User: An arginine stands out at this site, met by two aspartates and a tryptophan from the antibody. The target is a putative carbohydrate-binding module from a Streptomyces protein, annotated as glycosyl hydrolase family 98.

Target: MLVEAGLERVSDGLHTEPELTRGRSYKLAVACAGKGKITLSIALKDPIRRTMECDGVPLRQRLTASAAKVRIDTEGMPGSTGMVAWRLDKADK

Starting antibody Fv: VH: EVQLVESGGGLVQPGGSLRLSCAASGFTFSSSIMSWVRQAPGKGLEWVSVIWSDGDTYYADSVKGRFTISRHNSKNTLYLQMNSLRAEDTAVYYCARVPHPRGVWGQGTTVTVSS VL: DIVMTQSPSFLSASVGDRVTITCRASQGISIFYAWYQQKPGKAPKLLIYANNRLQSGVPSRFSGSGSGTEFTLTISSLQPEDFATYYCQQTDFDLILTFGQGTKLEIK

Modelled complex:
């Protein structure tokens, strides 16, 4: 079940703080298309950081909400351009 | 060098079954997302199925319930089990590493479904 | 269901011409556009991926542009070897693929 989705420029980045149910699992998919790389950050009790190419291949990341609000951010590495797309869904477990 | 080689095509009657195989080499198969794409004679490309590296699968509505995609990672082989075949399944079937920056297609194997 | 519509379906052009093929999606998932070239009897060949990135070994006369629901392939100076059928392709986050119906390019 969809929680949220969006599309942003790499230069602006993804910056969201969805309202989640603590202890519940979610699936995040992120893809970047253009040039360069982005860094994905998920502000959990044990933070998640991933670097990914802007080559159009989605990264799938499962997460368990450690709080009612969880920050999810991307930041383009220097010289990176393009678009970042994401989708956050509730997971069955 | 990245290579995909399909096999298992042939002539089959409606309602029959075939299993297609795709031998992969030149890349880390176990971490790759793999697809089957088909092309009916004189027609465009039609996606059939995808299998993720973690085993998740998705199917086109036209084949759902009749076709099963699978993989054997230690053999570097992708499979498509096709059951309850229909005349409209007649096509060249391509094994492909798509979507991927270095998307590679096999040369295809022909499936003909006719009485 | 995402429907991909290419225009034109047929195109006749001369060597040296600038050719533009457009693909429109019924719904945008926007960043997973690719372009393929297919010659008769051959498997499709990837030209452009991730909307506008040129695949290795593809001549620089090919370029991709666009985002959202509309995406364009441009050939800046048509060559005899570019006679082929061209397909756009869009992907969602589950990697379900959608292809356009194809554009047959004939060189006059």
């Amino acid at each position: 079940m969809l929680v949220e989705a969006g599309l942003e420029r790499v230069s602006d980045g993804l910056h969201t703080e969805p309202e989640l149910t603590r202890g519940r699992s979610y699936k995040l998919a992120v893809a970047c298309a253009g040039k360069g790389k982005i860094t994905l950050s998920i502000a959990l009790k044990d933070p998640i950081r991933r670097t990914m190419e802007c080559d159009g291949v989605p990264l799938r990341q499962r997460l368990t909400a450690s709080a009612a609000k969880v920050r999810i951010d991307t930041e383009g590495m220097p010289g990176s351009t393009g678009m970042v797309a994401w989708r956050l869904d509730k997971a069955d477990k | 060098e990245v290579q995909l080689v399909e096999s298992g095509g042939g002539l089959v009657q409606p309602g029959g079954s075939l299993r297609l195989s795709c031998a992969a080499s030149g890349f880390t198969f176990s971490s790759s997302i793999m697809s089957w794409v088909r092309q009916a004679p004189g027609k465009g490309l039609e996606w059939v199925s995808v299998i993720w590296s973690d085993g998740d699968t998705y199917y086109a509505d036209s084949v759902k319930g009749r076709f099963t995609i699978s993989r054997h990672n230690s053999k570097n082989t992708l499979y498509l089990q096709m059951n309850s075949l229909r005349a409209e399944d007649t096509a060249v079937y391509y094994c492909a590493r798509v979507p991927h920056p270095r998307g590679v297609w096999g040369q295809g194997t022909t499936v003909t479904v006719s009485s | 269901d995402i429907v991909m519509t290419q225009s034109p379906s047929f195109l006749s052009a001369s060597v040296g011409d600038r050719v533009t093929i457009t693909c429109r999606a019924s719904q945008g998932i926007s960043i997973f556009y690719a372009w393929y070239q297919q010659k008769p009897g051959k498997a499709p060949k990837l030209l452009i991926y991730a909307n506008n990135r040129l695949q290795s070994g593809v001549p620089s006369r090919f370029s991709g542009s666009g985002s959202g629901t509309e995406f364009t392939l441009t050939i800046s100076s048509l060559q005899p070897e570019d006679f082929a059928t061209y397909y756009c392709q869009q992907t969602d986050f589950d990697l379900i693929l959608t292809f356009g119906q194809g554009t047959k390019l004939e060189i006059k």

How do they meet?

Advisor: All structures and binding effects here are model predictions, not laboratory measurements. Numbering runs sequentially along each chain, and residues without VH or VL are the target's. That arginine, Arg60, forms salt bridges with VH Asp54 and Asp56, while VH Trp52 lies against it and Pro58. VL covers strands bearing Ala29, Ala31, Ala33 and Ala85.

User: What happens with VL isoleucine 31 to tryptophan, tyrosine 49 to arginine and arginine 53 to histidine together?

Advisor: VL Ile31 rests on Ala31, Ala33, Met83 and Ala85, VL Tyr49 meets Asp55, and VL Arg53 hydrogen-bonds to the Gly34 and Cys54 backbone. Predicted binding is weaker than at the start. The mutant cannot be placed reliably, and no single mutation can be blamed.

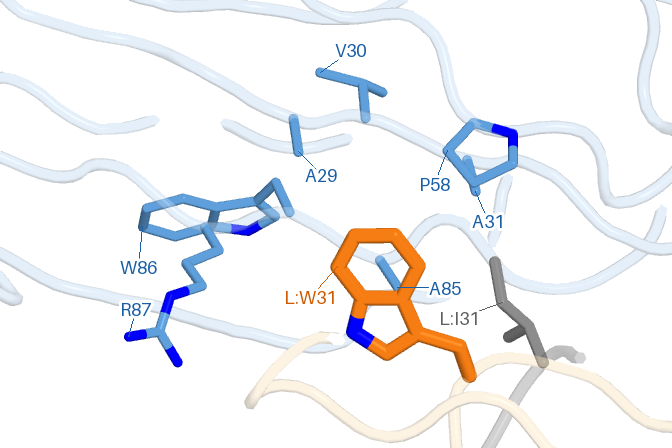
VL isoleucine 31 to tryptophan near Ala31, Pro58 and Ala85, with the old side chain gray, the new one orange and target residues blue. Here and below, any dashes link polar atoms that lie close in one sampled model; the text goes by what most predictions agree on, which may be fewer bonds.

User: And VH tyrosine 58 to methionine?

Advisor: The tyrosine only grazes Arg60. The mutant comes out behind in the prediction. Its placement is uncertain, so contacts offer no explanation.

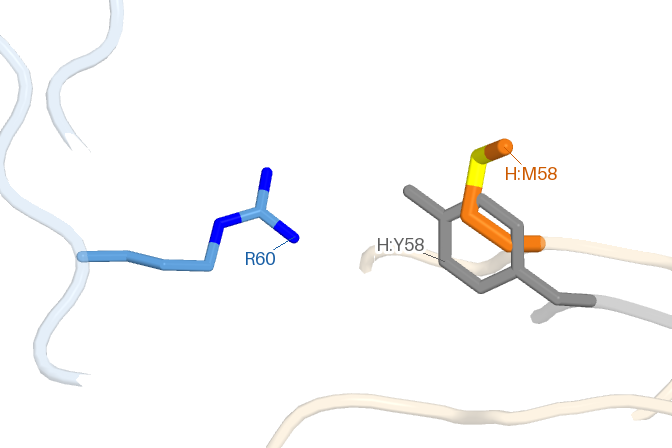
VH tyrosine 58 to methionine beside Arg60.

User: What about VL alanine 50 to tyrosine?

Advisor: The alanine sits against Ala33 and Asp55. Predicted affinity is much lower. No dependable pose emerges, but a ring may be too bulky here.

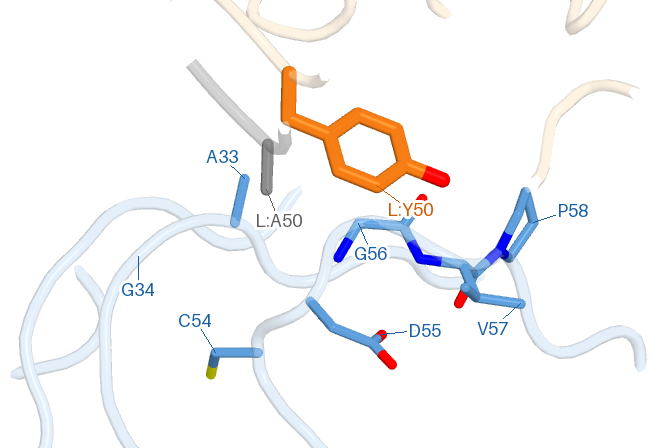
VL alanine 50 to tyrosine near Ala33 and Asp55.

User: How does VH histidine 100 to valine fare?

Advisor: This CDR-H3 histidine brushes Val57. The mutant is predicted to bind more tightly and becomes the running best. Valine makes no lasting contact and VH Pro101 leaves Val57, but Arg60 gains a hydrogen bond from VH Tyr58 and a salt bridge from VL Asp94. The benefit is probably indirect, through how the antibody sits.

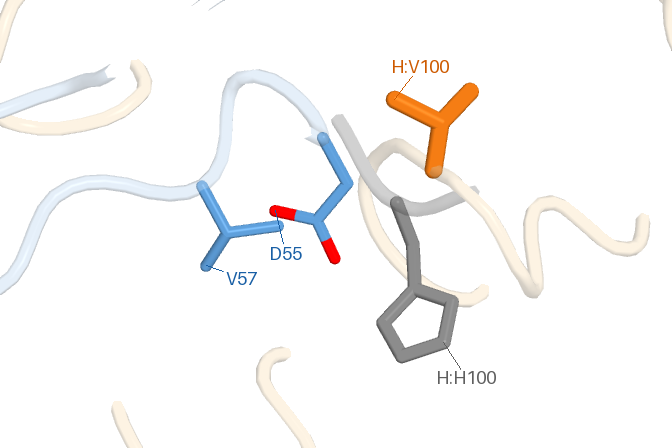
VH histidine 100 to valine near Asp55 and Val57.

User: And VH glycine 103 to aspartate?

Advisor: The glycine has no persistent target contact. The mutation is computed to be favorable and joins the running best. Aspartate has none either, so contacts do not explain the gain.

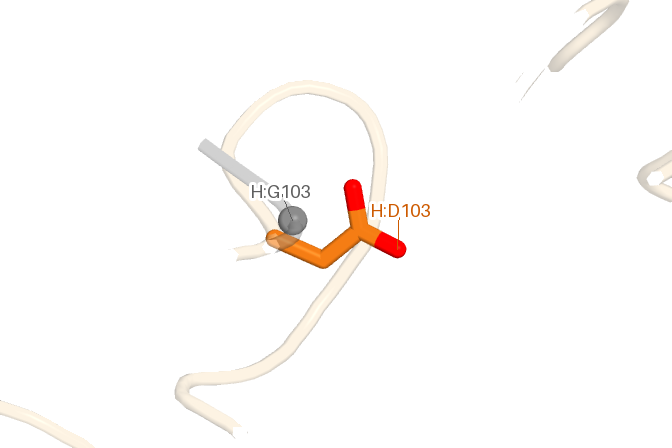
VH glycine 103 to aspartate, with the old binder overlaid on the new pose and no target residue close enough to draw.

User: What about VH isoleucine 33 to valine, VH aspartate 56 to glutamate and VL serine 30 to arginine?

Advisor: VH Ile33 skims Val57, VH Asp56 pairs with Arg60, and VL Ser30 lightly touches Ala5, Gly6, Ala85 and Trp86. Predicted binding is stronger, and all three enter the running best. Valine still skims Val57, and the new arginine finds no steady partner. Glutamate keeps the Arg60 salt bridge, while VH Asp54 loses its own. Glutamate's longer reach may help, but the credit cannot be divided.

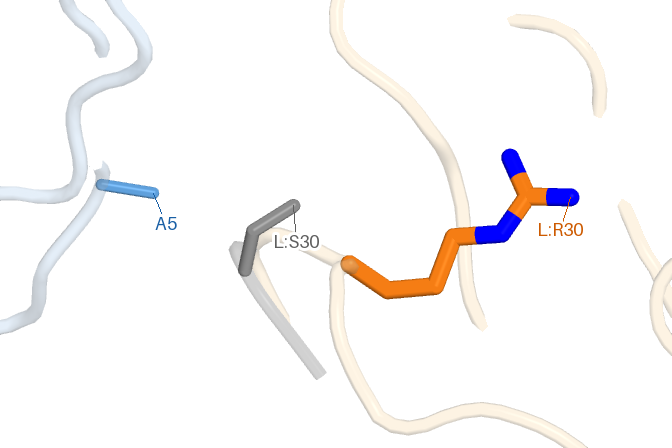
VL serine 30 to arginine near Ala5.

User: Suppose we combine VH tyrosine 58 to asparagine, VH proline 101 to serine and VL isoleucine 29 to phenylalanine?

Advisor: VH Tyr58 hydrogen-bonds to Arg60, VH Pro101 leans on Asp55, and VL Ile29 has no regular contact. The mutant comes out far behind in the prediction. Serine adds a hydrogen bond to the Asp55 backbone, phenylalanine reaches Ala5, and VH Val100 meets Gly56. However, asparagine misses Arg60, VH Pro99 leaves Gly56 and Val57, and VH Arg102 leaves Asp55. Those losses plausibly outweigh the gains.

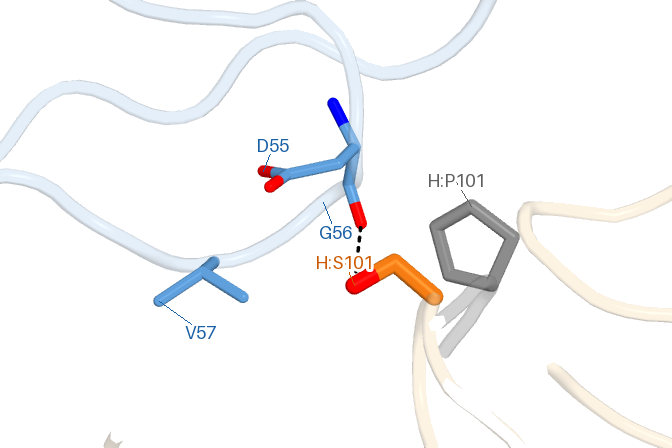
VH proline 101 to serine near Asp55, Gly56 and Val57, with the old binder overlaid on the new pose.

User: And VL phenylalanine 93 to tyrosine?

Advisor: This CDR-L3 ring nestles among Ala29, Val30, Pro58, Ala85, Trp86 and Arg87. Predicted affinity is lower. Tyrosine hydrogen-bonds to the Trp86 backbone but loses Val30. Burying a hydroxyl may cost more than that bond returns.

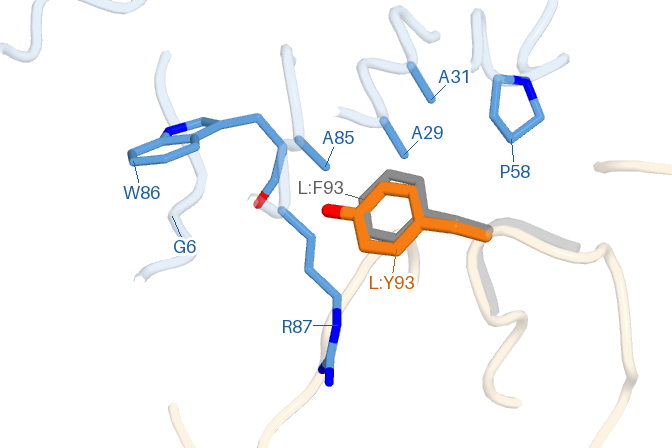
VL phenylalanine 93 to tyrosine among Ala29, Pro58, Trp86 and Arg87.

User: What does VH valine 100 to lysine do?

Advisor: In the running best, valine just brushes Asp55 and Gly56. The mutant is predicted to bind much more weakly. Lysine makes a backbone-to-backbone hydrogen bond with Gly56 but no salt bridge with Asp55. Since valine also beats histidine, a compact nonpolar residue may suit this loop position.

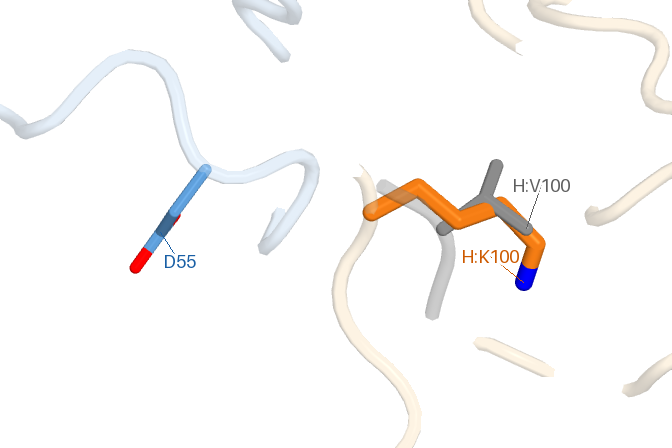
VH valine 100 to lysine near Asp55.

User: And VL isoleucine 31 to valine?

Advisor: The isoleucine now rests on Ala85. Predicted binding is about the same, and the running best keeps isoleucine. Valine loses that contact, which suggests it contributes little.

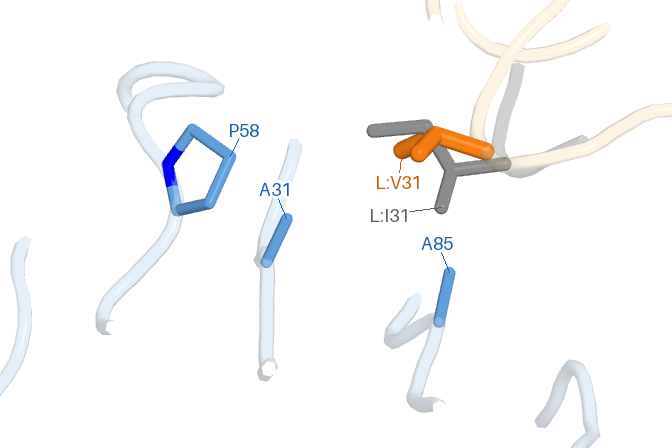
VL isoleucine 31 to valine near Ala31, Pro58 and Ala85.

User: How about VL isoleucine 29 to arginine, isoleucine 31 to leucine and tyrosine 49 to glutamine?

Advisor: VL Ile29 has no steady partner, VL Ile31 meets Ala85, and VL Tyr49 lies on Ala33. The combination is computed to be strongly unfavorable. Arginine grazes Arg87, leucine meets Ala31 and Pro58, and glutamine loses touch. VH Arg102 also loses a salt bridge with Glu53, and VL Phe32 leaves Leu7. These losses may matter, though no mutation is isolated.

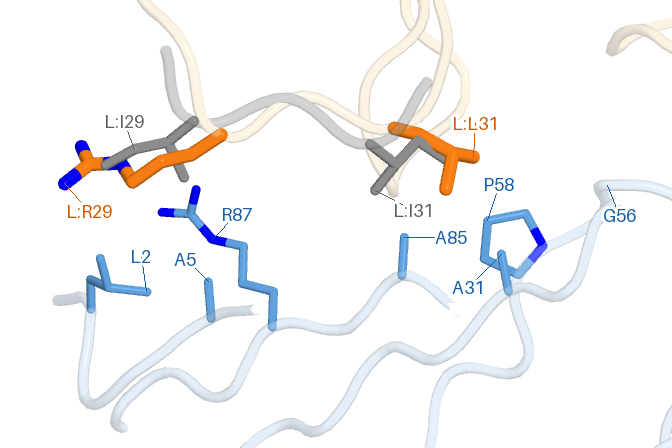
VL isoleucine 31 to leucine and isoleucine 29 to arginine near Ala31, Pro58, Ala85 and Arg87.

User: What about VH arginine 102 to glutamate?

Advisor: The arginine pairs with Glu53 and lies against Asp55. Predicted affinity is far lower. Glutamate holds neither contact, probably because this acidic patch repels it.

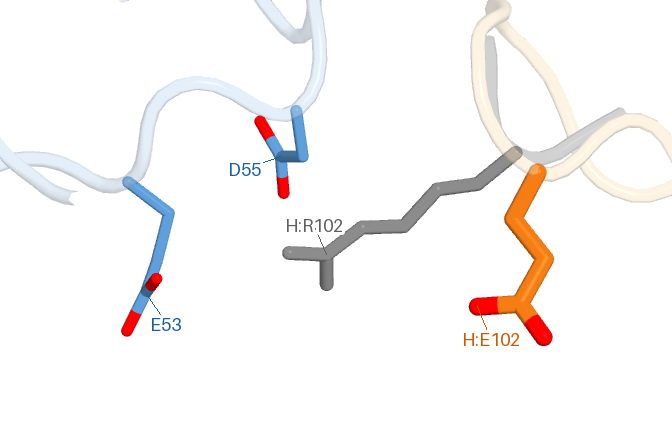
VH arginine 102 to glutamate near Glu53 and Asp55.

User: And VH proline 101 to histidine, with VL isoleucine 29 to alanine and phenylalanine 93 to leucine?

Advisor: VH Pro101 touches Asp55, VL Ile29 has no stable contact, and VL Phe93 occupies the patch around Ala29 and Trp86. Predicted binding is much weaker. The pose moves: histidine only skims Asp55 and Val57, alanine stays uninvolved, and leucine trades Val30 for Ala31. VH Asp54 regains Arg60, but VH Arg102 loses Glu53 and Asp55, and VL Phe32 loses Leu7. The repositioning may be the cost, whichever mutation drives it.

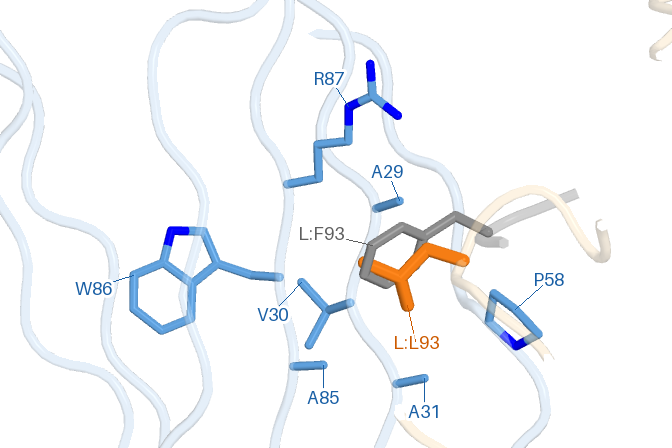
VL phenylalanine 93 to leucine among Ala29, Val30, Ala31 and Trp86.

User: How does VL phenylalanine 32 to tyrosine compare?

Advisor: The ring covers Leu7, Ala31, Ala33, Met83 and Ala85. In the prediction, the mutant comes out far behind. Tyrosine retains only Ala33, suggesting that this nonpolar surface has no good place for a hydroxyl.

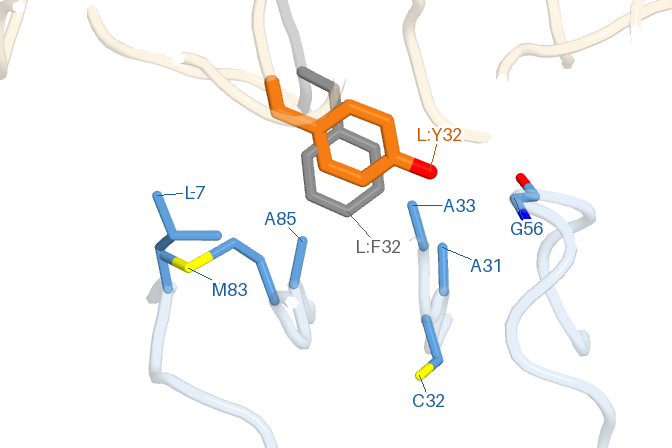
VL phenylalanine 32 to tyrosine near Leu7, Ala31, Ala33, Met83 and Ala85.

User: And VL tyrosine 49 to tryptophan?

Advisor: This framework tyrosine lies on Ala33. The mutant is predicted to bind more weakly. Tryptophan adds Gly34, but VH Pro101 leaves Asp55, VH Arg102 loses Glu53, and VL Arg53 loses a hydrogen bond to Thr81. VL Arg30 also nears the like-charged Arg87. The larger ring may nudge its neighbors out of place.

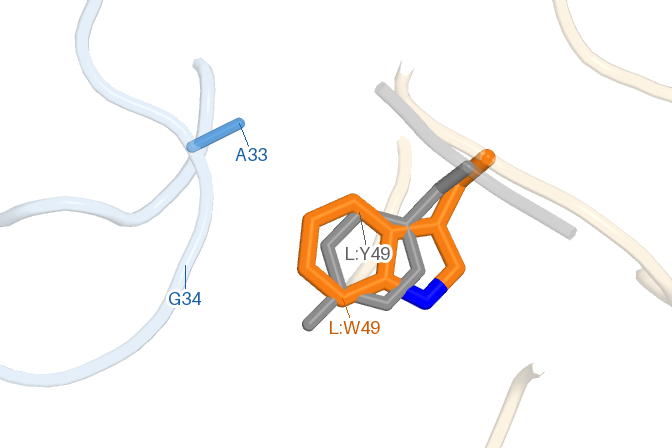
VL tyrosine 49 to tryptophan beside Ala33 and Gly34.

User: What about VL aspartate 94 to leucine?

Advisor: The aspartate forms a salt bridge with Arg60. The mutation is computed to be very unfavorable. Leucine makes no lasting contact, and although VH Asp54 pairs with Arg60 again, it apparently cannot compensate.

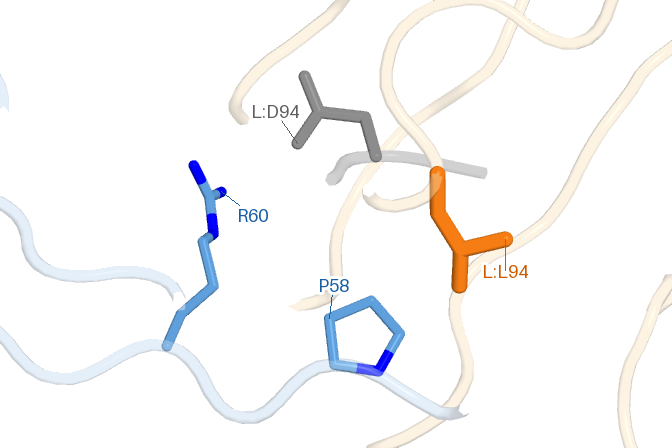
VL aspartate 94 to leucine near Pro58 and Arg60.

User: And VH tyrosine 58 to lysine?

Advisor: The tyrosine hydrogen-bonds to Arg60. Predicted affinity is lower. Lysine has no steady contact and may be repelled, but uncharged methionine also falls behind, so losing tyrosine itself probably matters.

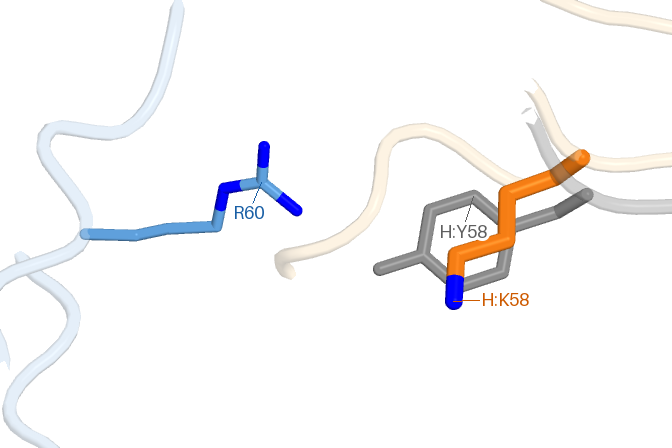
VH tyrosine 58 to lysine beside Arg60.

User: What does VH proline 101 to lysine do?

Advisor: The proline rests against Asp55. Predicted binding is far weaker. Lysine keeps that contact and hydrogen-bonds to the Gly34 backbone, but VH Arg102 switches its salt bridge from Glu53 to Asp55, and VL Phe32 leaves Leu7. Every mutant replacing this proline disturbs VH Arg102, so its rigidity may position the loop.

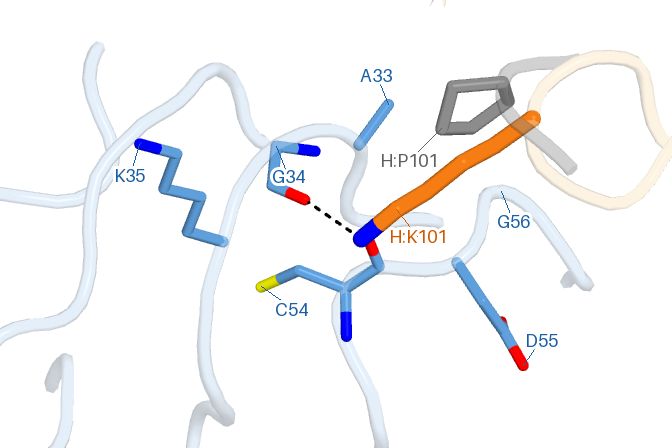
VH proline 101 to lysine near Gly34 and Asp55.

User: Which design is best overall?

Advisor: The one with VH isoleucine 33 to valine, aspartate 56 to glutamate, histidine 100 to valine and glycine 103 to aspartate, plus VL serine 30 to arginine. It is predicted to bind far more tightly than the start, with a confidently modelled interface.

Final design: VH: EVQLVESGGGLVQPGGSLRLSCAASGFTFSSSVMSWVRQAPGKGLEWVSVIWSDGETYYADSVKGRFTISRHNSKNTLYLQMNSLRAEDTAVYYCARVPVPRDVWGQGTTVTVSS VL: DIVMTQSPSFLSASVGDRVTITCRASQGIRIFYAWYQQKPGKAPKLLIYANNRLQSGVPSRFSGSGSGTEFTLTISSLQPEDFATYYCQQTDFDLILTFGQGTKLEIK

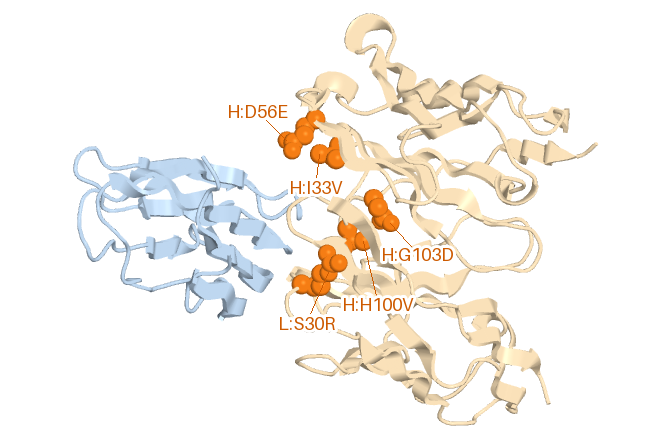
The final complex, with the target pale blue, the binder pale orange and side chains differing from the start as orange spheres.

User: So what does this target want from a binder?

Advisor: The predictions favor surrounding Arg60 with acids at VL 94 and VH 56 and tyrosine at VH 58, alongside VH Trp52. The acidic Glu53 and Asp55 suit VH Arg102, in a loop with VH Val100, Pro101 and Asp103. The largely nonpolar strand surface favors phenylalanine at VL 32 and 93, with tyrosine at VL 49 and a small residue at VL 50. VL 31 tolerates isoleucine or valine.

The predictions argue against adding hydroxyls to those phenylalanines, enlarging VL 49 or 50, placing lysine at VH 58, 100 or 101, removing the charge at VL 94, or reversing it at VH 102. A new hydrogen bond is not expected to help when it displaces established contacts.